The binder covered a mixed surface on a lipocalin/cytosolic fatty-acid binding domain-containing protein from Clostridiaceae. Strands of the target contributed aromatic rings interspersed with arginines and lysines, a helical segment added a small hydrophobic patch, and the neighboring loops offered both nonpolar side chains and backbone groups. All structures described here were computed models, and the binding outcomes were predictions drawn from them rather than measurements.

Target sequence: MSDEVLLKMEGRWYLQYSGCPLWTRPDVSTVSFYYKVQHKGEVLIVGDRVEYKKKGRMRFRLGYDTPVQGIAATFRWRGKGVNRTFRKHFEVTILKEEYMVLFFEKTLTSPTSIDVVTRKRNLSAGEVQEIFAMLREDPTVKDYVKDLLPVRQS

Starting binder, a 92-residue miniprotein: MSLKKLILRKAFFKLFKKMLKDFFKENPNATAEQIKEAMFSFINQAEFQFPFLDRDDFVYVLNKHKDEILEILSKHFPDQAEQLFKDLIDYV

This is the structural model for those sequences.
Amino acid sequence: MSDEVLLKMEGRWYLQYSGCPLWTRPDVSTVSFYYKVQHKGEVLIVGDRVEYKKKGRMRFRLGYDTPVQGIAATFRWRGKGVNRTFRKHFEVTILKEEYMVLFFEKTLTSPTSIDVVTRKRNLSAGEVQEIFAMLREDPTVKDYVKDLLPVRQS
Amino acid sequence: MSLKKLILRKAFFKLFKKMLKDFFKENPNATAEQIKEAMFSFINQAEFQFPFLDRDDFVYVLNKHKDEILEILSKHFPDQAEQLFKDLIDYV
């Protein structure tokens, strides 16, 4: 995987739409993903911090994303601390300057889903329409667009 | 309640119990605040791991197994175990 992909992912992305039931519940809001490129020896990995609001408090999920060798834009996630035994795989199926799409395959406990994240917290209707036009044409994600629900921003 | 939710609830508690036992094995000198933070961190991950379980599901499972959880916590924090359990439920 090219280091350019990792550098393009770096920083904060606001979660706008998700197929994951966790992110679309009424009591969850203000979800963002923060990525920090780090060195692990001679290779690059990504520090992964999910931030969200629930019951009046900001909460965090911490982990690390390691690129899967020989597969473009695919990562193995590992939890930090007491969660270090948890694993997840995801693919960055669309990576643009202003938005990114993450794809999560179904597991025993969770559905196949996509997350639509953006650099801006607030999107115009035109920006939303452009993103969804791209999603409907992408062979990996088009079948999961119907499952997307907006994430609460407040 | 669906059979899927029953299976997921059991899986959640199995992982929660393992987390508690492993935490104390690996951190024999931990403070009550440290186990509280560990439990909260685990809940944050469990919500992601089990997105079909909601707050009511997690609360139900934790209350169902309250005596077992208190037994583990009381071994390390006999005077604080009830408060730690209450803090966990309030956090969920």

Helix 2 of the binder supplied much of the starting interface, with N44, Q45, E47 and F48 facing a region that included target L22, Y52, K54, R61, W77, F86 and K88. The following binder loop, F50 to L53, lay against target C20, P21, R25 and the stretch from T109 to P111. Helix 1 reached target V82, R84, F86 and T109, while Y91 in helix 4 rested on target R59. Each mutant was compared with the reference, meaning the best design up to that point, initially the starting binder.

## Mutant 1: F50->W, P51->D, F52->W

The loop substitutions F50->W, P51->D and F52->W were together disfavored by the calculation. D51 formed a main-chain hydrogen bond with target T109 but gave up the proline's contacts with target C20, P21, R25 and S110. W50 shifted to target F86, and W52 left target P21, S110 and P111 for T109. Poorer coverage of this patch was a plausible cause, although no single substitution could be blamed.

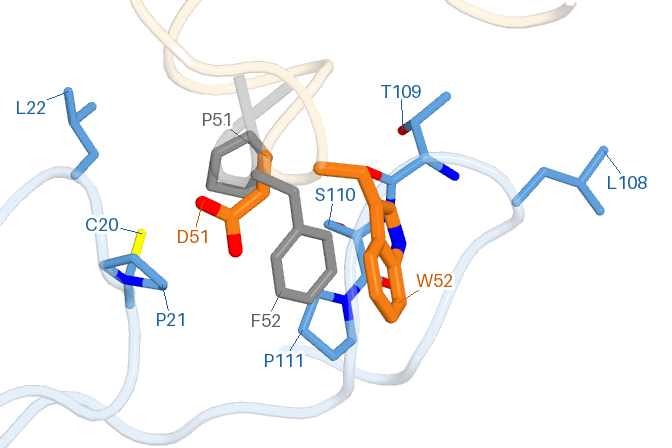
P51->D and F52->W near target C20 to L22 and L108 to P111, with old side chains in gray, new ones in orange and target residues in blue. In every panel, a dashed line is a polar contact in that particular model; the text counts only contacts that most of the models share.

## Mutant 2: P51->M

P51->M alone left predicted affinity about the same. Methionine preserved the loop's contacts with target C20 and S110, exchanged P21 for P111, and hydrogen-bonded through its backbone to target T109 instead of R25. It looked like an even trade, and was not carried forward.

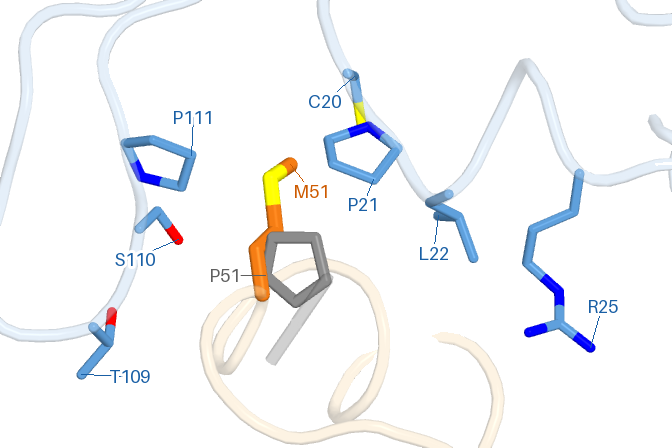
P51->M among target C20, P21, R25 and T109 to P111.

## Mutant 3: N44->G

With N44->G in helix 2, predicted affinity fell sharply. The asparagine had hydrogen-bonded to target Y52 and the backbone of F60, whereas glycine only grazed target Y52 and R61. Losing this polar anchor probably mattered, and glycine's low helix propensity may have added to the cost.

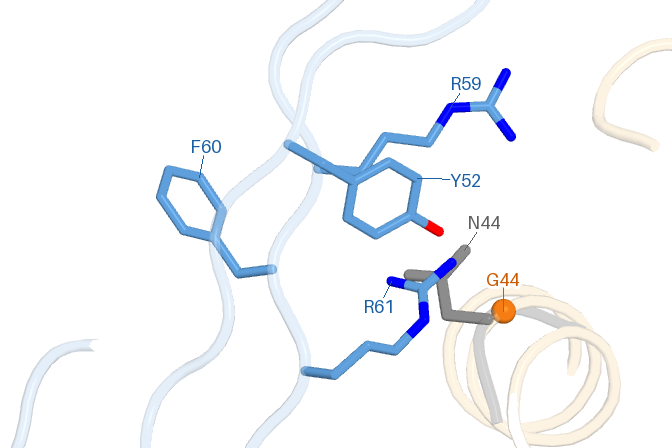
N44->G beside target Y52, R59, F60 and R61.

## Mutant 4: S41->N, E47->L, F48->E

The calculation was essentially indifferent to S41->N, E47->L and F48->E together in helix 2, so the reference stood. E48 formed salt bridges with target R61 and K88, against which the phenyl ring had rested. L47 lost the glutamate's polar bonds to target Y52 and K54 but lay against these residues and L22. N41 kept only the backbone hydrogen bond to target N83. Gains and losses may have canceled.

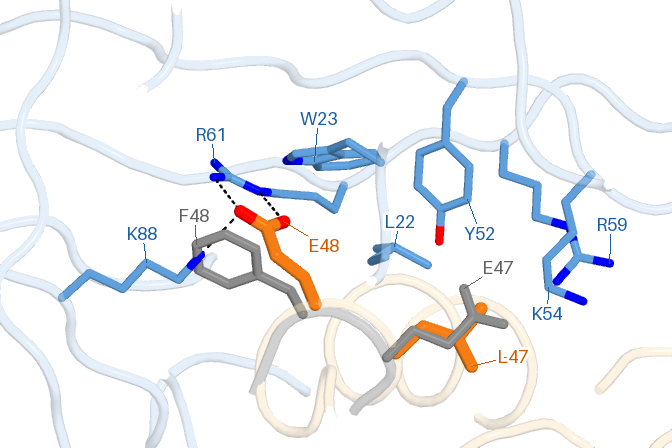
F48->E and E47->L with target L22, W23, Y52, K54, R61 and K88.

## Mutant 5: E26->Q, S41->T, R55->Y

Combining E26->Q, S41->T and R55->Y, in helices 1, 2 and 3 respectively, was predicted to destabilize the complex. Q26 reduced a salt bridge with target R84 to a hydrogen bond. T41 touched target V82 but lost the serine's side-chain bond to target N83. Y55 removed a positive charge near target K55 while making little contact itself, a relief that apparently could not offset the weakened polar interactions.

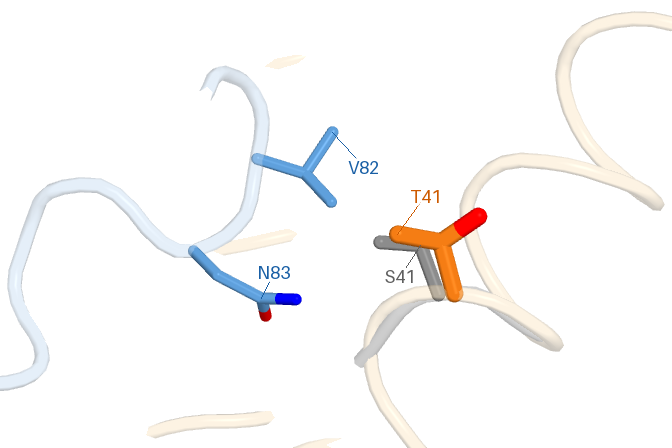
S41->T next to target V82 and N83.

## Mutant 6: N44->I, Q45->H, F50->L

N44->I and Q45->H in helix 2, with F50->L in the loop, lowered predicted affinity. I44 lay against target Y52 and R59 to R61 but could not reproduce the amide's hydrogen bonds. H45 kept the glutamine's neighbors and added target R61 and a bond to the L62 backbone, while L50 stayed on target T109. Given mutant 3, position 44 was the likeliest culprit, though it was not isolated here.

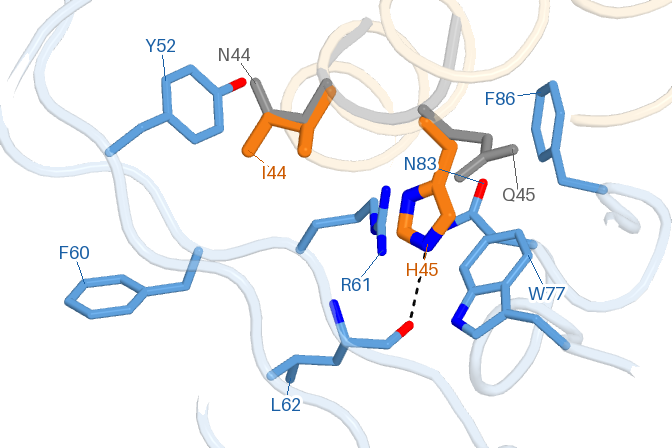
Q45->H and N44->I facing target Y52, F60 to L62, W77, N83 and F86.

## Mutant 7: F42->S

F42->S in helix 2 was predicted neither to stabilize nor to destabilize the complex appreciably, and was not retained. Serine scarcely reached target F86, on which the ring had rested. Binder A46 came into contact with that residue instead, perhaps explaining the tolerance.

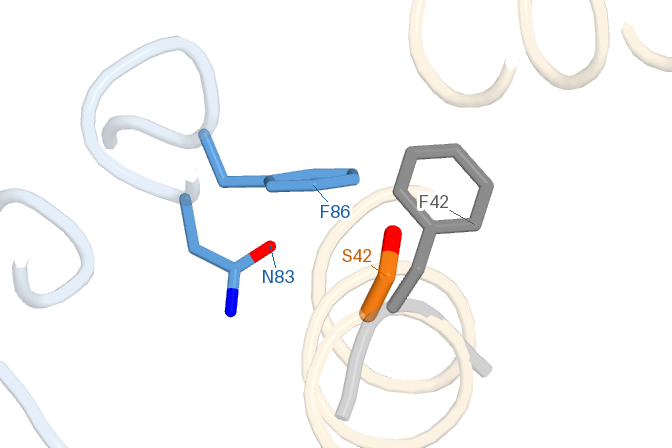
F42->S near target N83 and F86.

## Mutant 8: Q45->E

Q45->E in helix 2 raised predicted affinity, and this mutant became the reference. Glutamate, nearly identical to glutamine in shape, stayed against target W77, N83 and F86 and added a salt bridge to target R61. Supplying a complementary charge without disturbing the fit was the likely benefit, even though binder E47 and Q49 lost hydrogen bonds to target Y52 and T109, respectively.

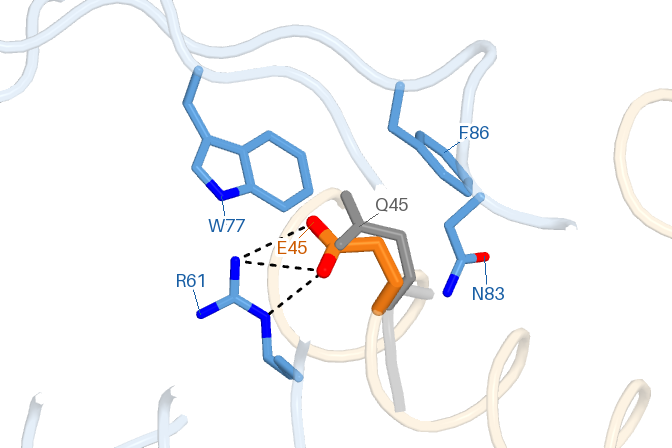
Q45->E surrounded by target R61, W77, N83 and F86.

## Mutant 9: Y91->L

Y91->L in helix 4 was disfavored by the calculation relative to the new reference. Tyrosine had lain along target R59 and hydrogen-bonded to it through the backbone, whereas leucine merely brushed target K55, R57 and R59. A flat aromatic ring probably suited the arginine better than a branched aliphatic group did.

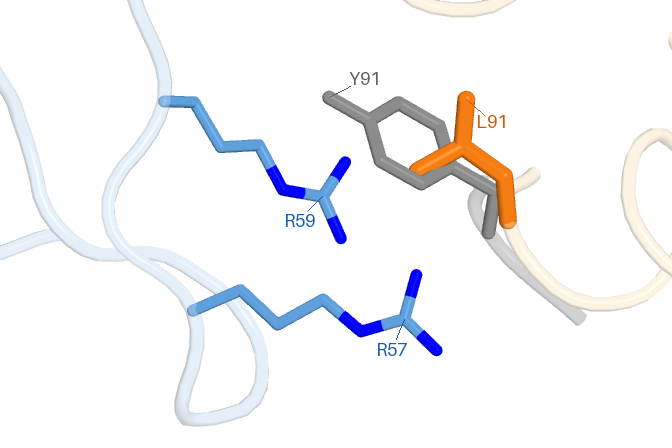
Y91->L beside target R57 and R59.

## Mutant 10: F48->E

When F48->E was made alone, predicted affinity fell. Glutamate formed salt bridges with target R61 and K88 and still touched L22, but the ring's contacts with target C20 and W23 disappeared. Unlike the substitution at binder position 45, this one bought charge pairing at the expense of hydrophobic contact, and the bridges may not have repaid the cost of desolvating a carboxylate. The accompanying substitutions in mutant 4 might have masked such a penalty.

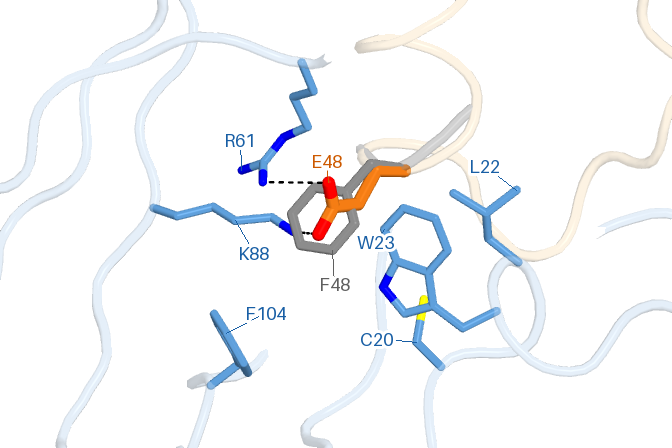
F48->E among target C20, L22, W23, R61, K88 and F104.

## Mutant 11: S41->E

S41->E in helix 2 was predicted to destabilize the complex. The backbone hydrogen bond to target N83 survived, but the side-chain bond was lost and glutamate found no charged partner. Mutant 4 had lost the same bond without a net penalty, so the unpaired charge or greater length seemed the better explanation.

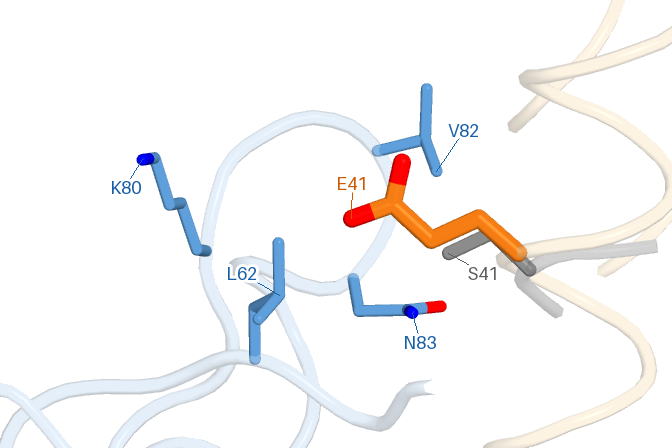
S41->E near target L62, K80, V82 and N83.

## Mutant 12: E45->L, F48->G, Y91->F

The set E45->L, F48->G and Y91->F was disfavored by the calculation. L45 occupied the glutamate's site without its salt bridge to target R61, and G48 offered only a backbone hydrogen bond to target K88 in place of the ring's broad contact. F91 preserved the tyrosine's interactions with target R59, which pointed suspicion toward the helix 2 substitutions.

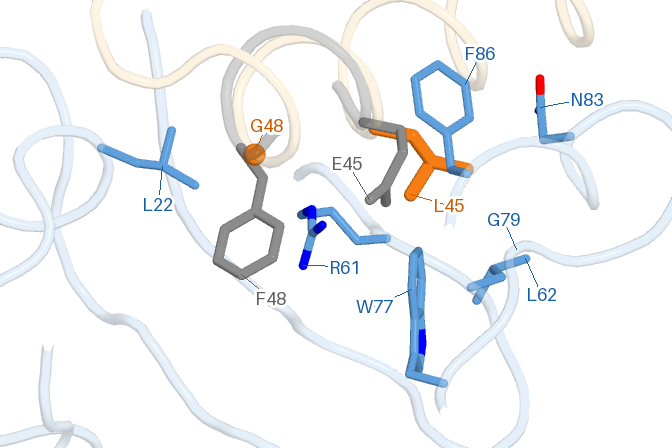
E45->L and F48->G with target L22, R61, W77, N83 and F86.

## Mutant 13: F40->L, E47->G, R55->K

After F40->L and E47->G in helix 2 and R55->K in helix 3, predicted affinity dropped. G47 lost the salt bridge to target K54 and most of the contact with L22. Binder R55 had paired with target D27 in this reference, but the lysine found no lasting partner. Neither did L40, although F40 had only skimmed target R57. The lost ion pairs and a glycine within the helix could each have contributed.

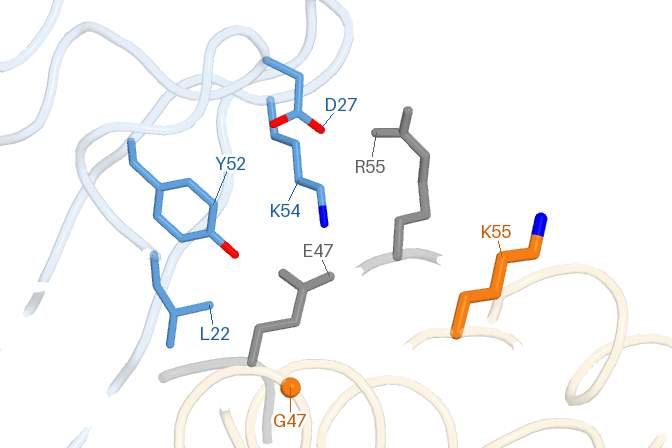
E47->G and R55->K near target L22, D27, Y52 and K54.

## Mutant 14: E47->Q, P51->M, F52->Y

E47->Q, P51->M and F52->Y were together predicted to stabilize the complex, and joined E45 in the new reference. Binder M51 and Y52 each formed main-chain hydrogen bonds with target T109. The methionine lay against target C20, S110 and P111, while the tyrosine extended the old ring's footprint to target L108 and T109. Q47 held target K54 by a hydrogen bond instead of a salt bridge.

The binder loop had released target R25 and seemed better seated along target L108 to P111. Because P51->M alone had been neutral in the starting binder, the gain could only be assigned to the combination.

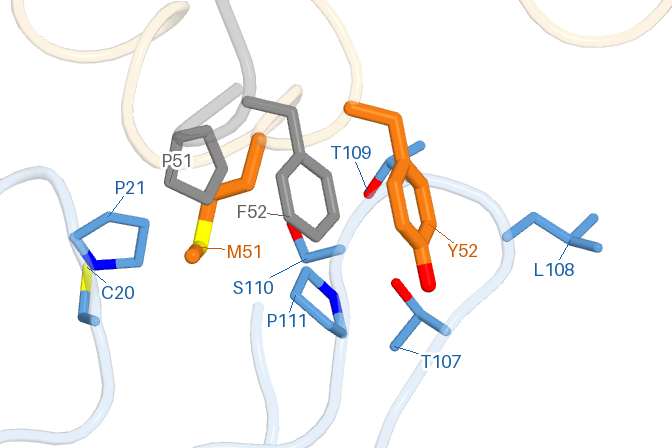
P51->M and F52->Y against target C20, P21 and T107 to P111.

## Mutant 15: S41->N

S41->N made no appreciable difference to predicted affinity, and the reference kept its serine. Asparagine lost the side-chain hydrogen bond to target N83, retained the backbone one and gained contact with target V82. The serine hydroxyl therefore appeared replaceable, at least by a neutral amide.

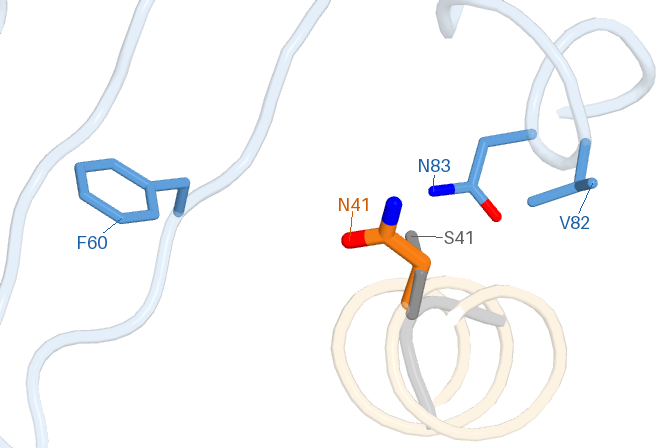
S41->N beside target F60, V82 and N83.

## Mutant 16: S41->N, F48->E, Q49->H

With S41->N, F48->E and Q49->H in helix 2, predicted affinity declined. N41 kept the backbone bond to target N83, and H49 preserved the glutamine's interactions with target F86, T109 and S110. E48 paired with target R61 and K88 but no longer touched L22. Mutants 10 and 15 made the missing phenyl ring the main suspect, without clearing the histidine.

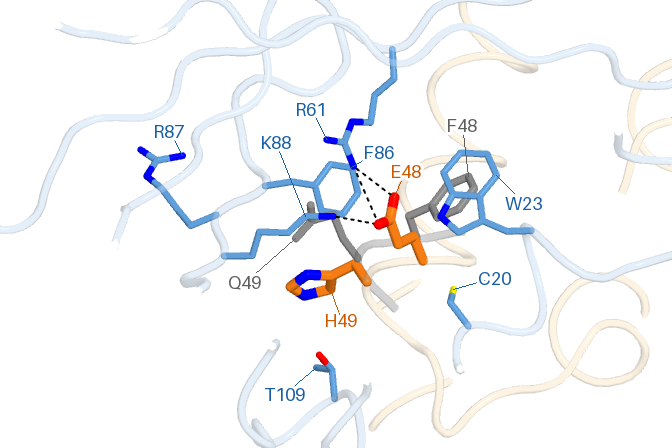
F48->E and Q49->H among target C20, W23, R61, F86, K88 and T109.

## Mutant 17: F48->E

F48->E, now made alone in the reference from mutant 14, was disfavored by the calculation. Salt bridges to target R61 and K88 formed again. This time target C20 and W23 stayed in contact and L22 was lost, the reverse of mutant 10. In either setting glutamate covered only part of the hydrophobic patch that phenylalanine had spanned, which probably explained the loss.

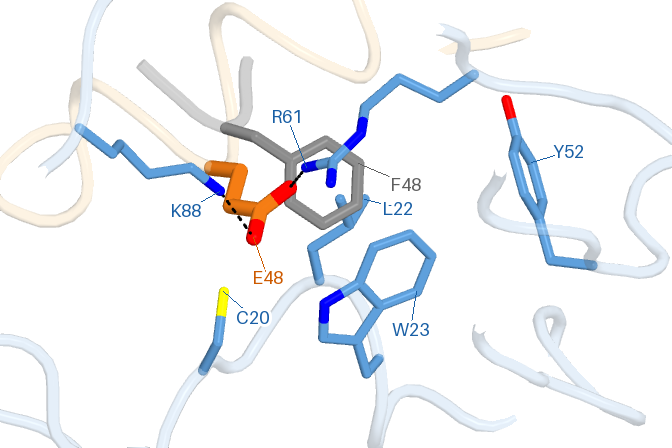
F48->E with target C20, L22, W23, Y52, R61 and K88.

## What the target wanted from a binder

The best design overall was mutant 14, carrying Q45->E, E47->Q, P51->M and F52->Y. It was favored over the starting binder by the calculation, and its interface was modeled with confidence.

Final sequence: MSLKKLILRKAFFKLFKKMLKDFFKENPNATAEQIKEAMFSFINEAQFQFMYLDRDDFVYVLNKHKDEILEILSKHFPDQAEQLFKDLIDYV

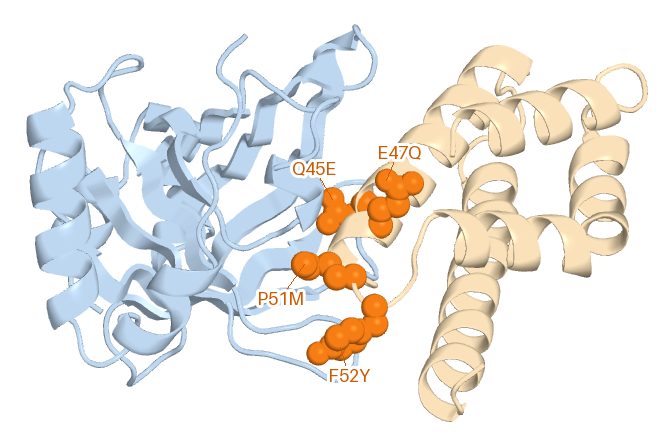
The whole final complex, with the target in pale blue, the binder in pale orange and side chains that differ from the start as orange spheres.

The predictions favored a binder anchored through helix 2, with a hydrogen-bonding asparagine at 44 near target Y52 and R59 to R61, a glutamate at 45 paired with target R61, and a phenylalanine at 48 across target C20, L22 and W23. An aromatic ring at binder position 91 appeared to suit target R59. In the binder loop, methionine at 51 and tyrosine at 52, with their backbones bonded to target T109, were favored as a set with glutamine at 47. Binder position 42 tolerated serine, and position 41 accepted serine or asparagine.

The predictions argued against glycine at binder position 44 above all, and also against glutamate at 41 or 48 and leucine at 91. Although this target surface was rich in basic residues, added negative charge was favored only where it met a partner while preserving the existing fit.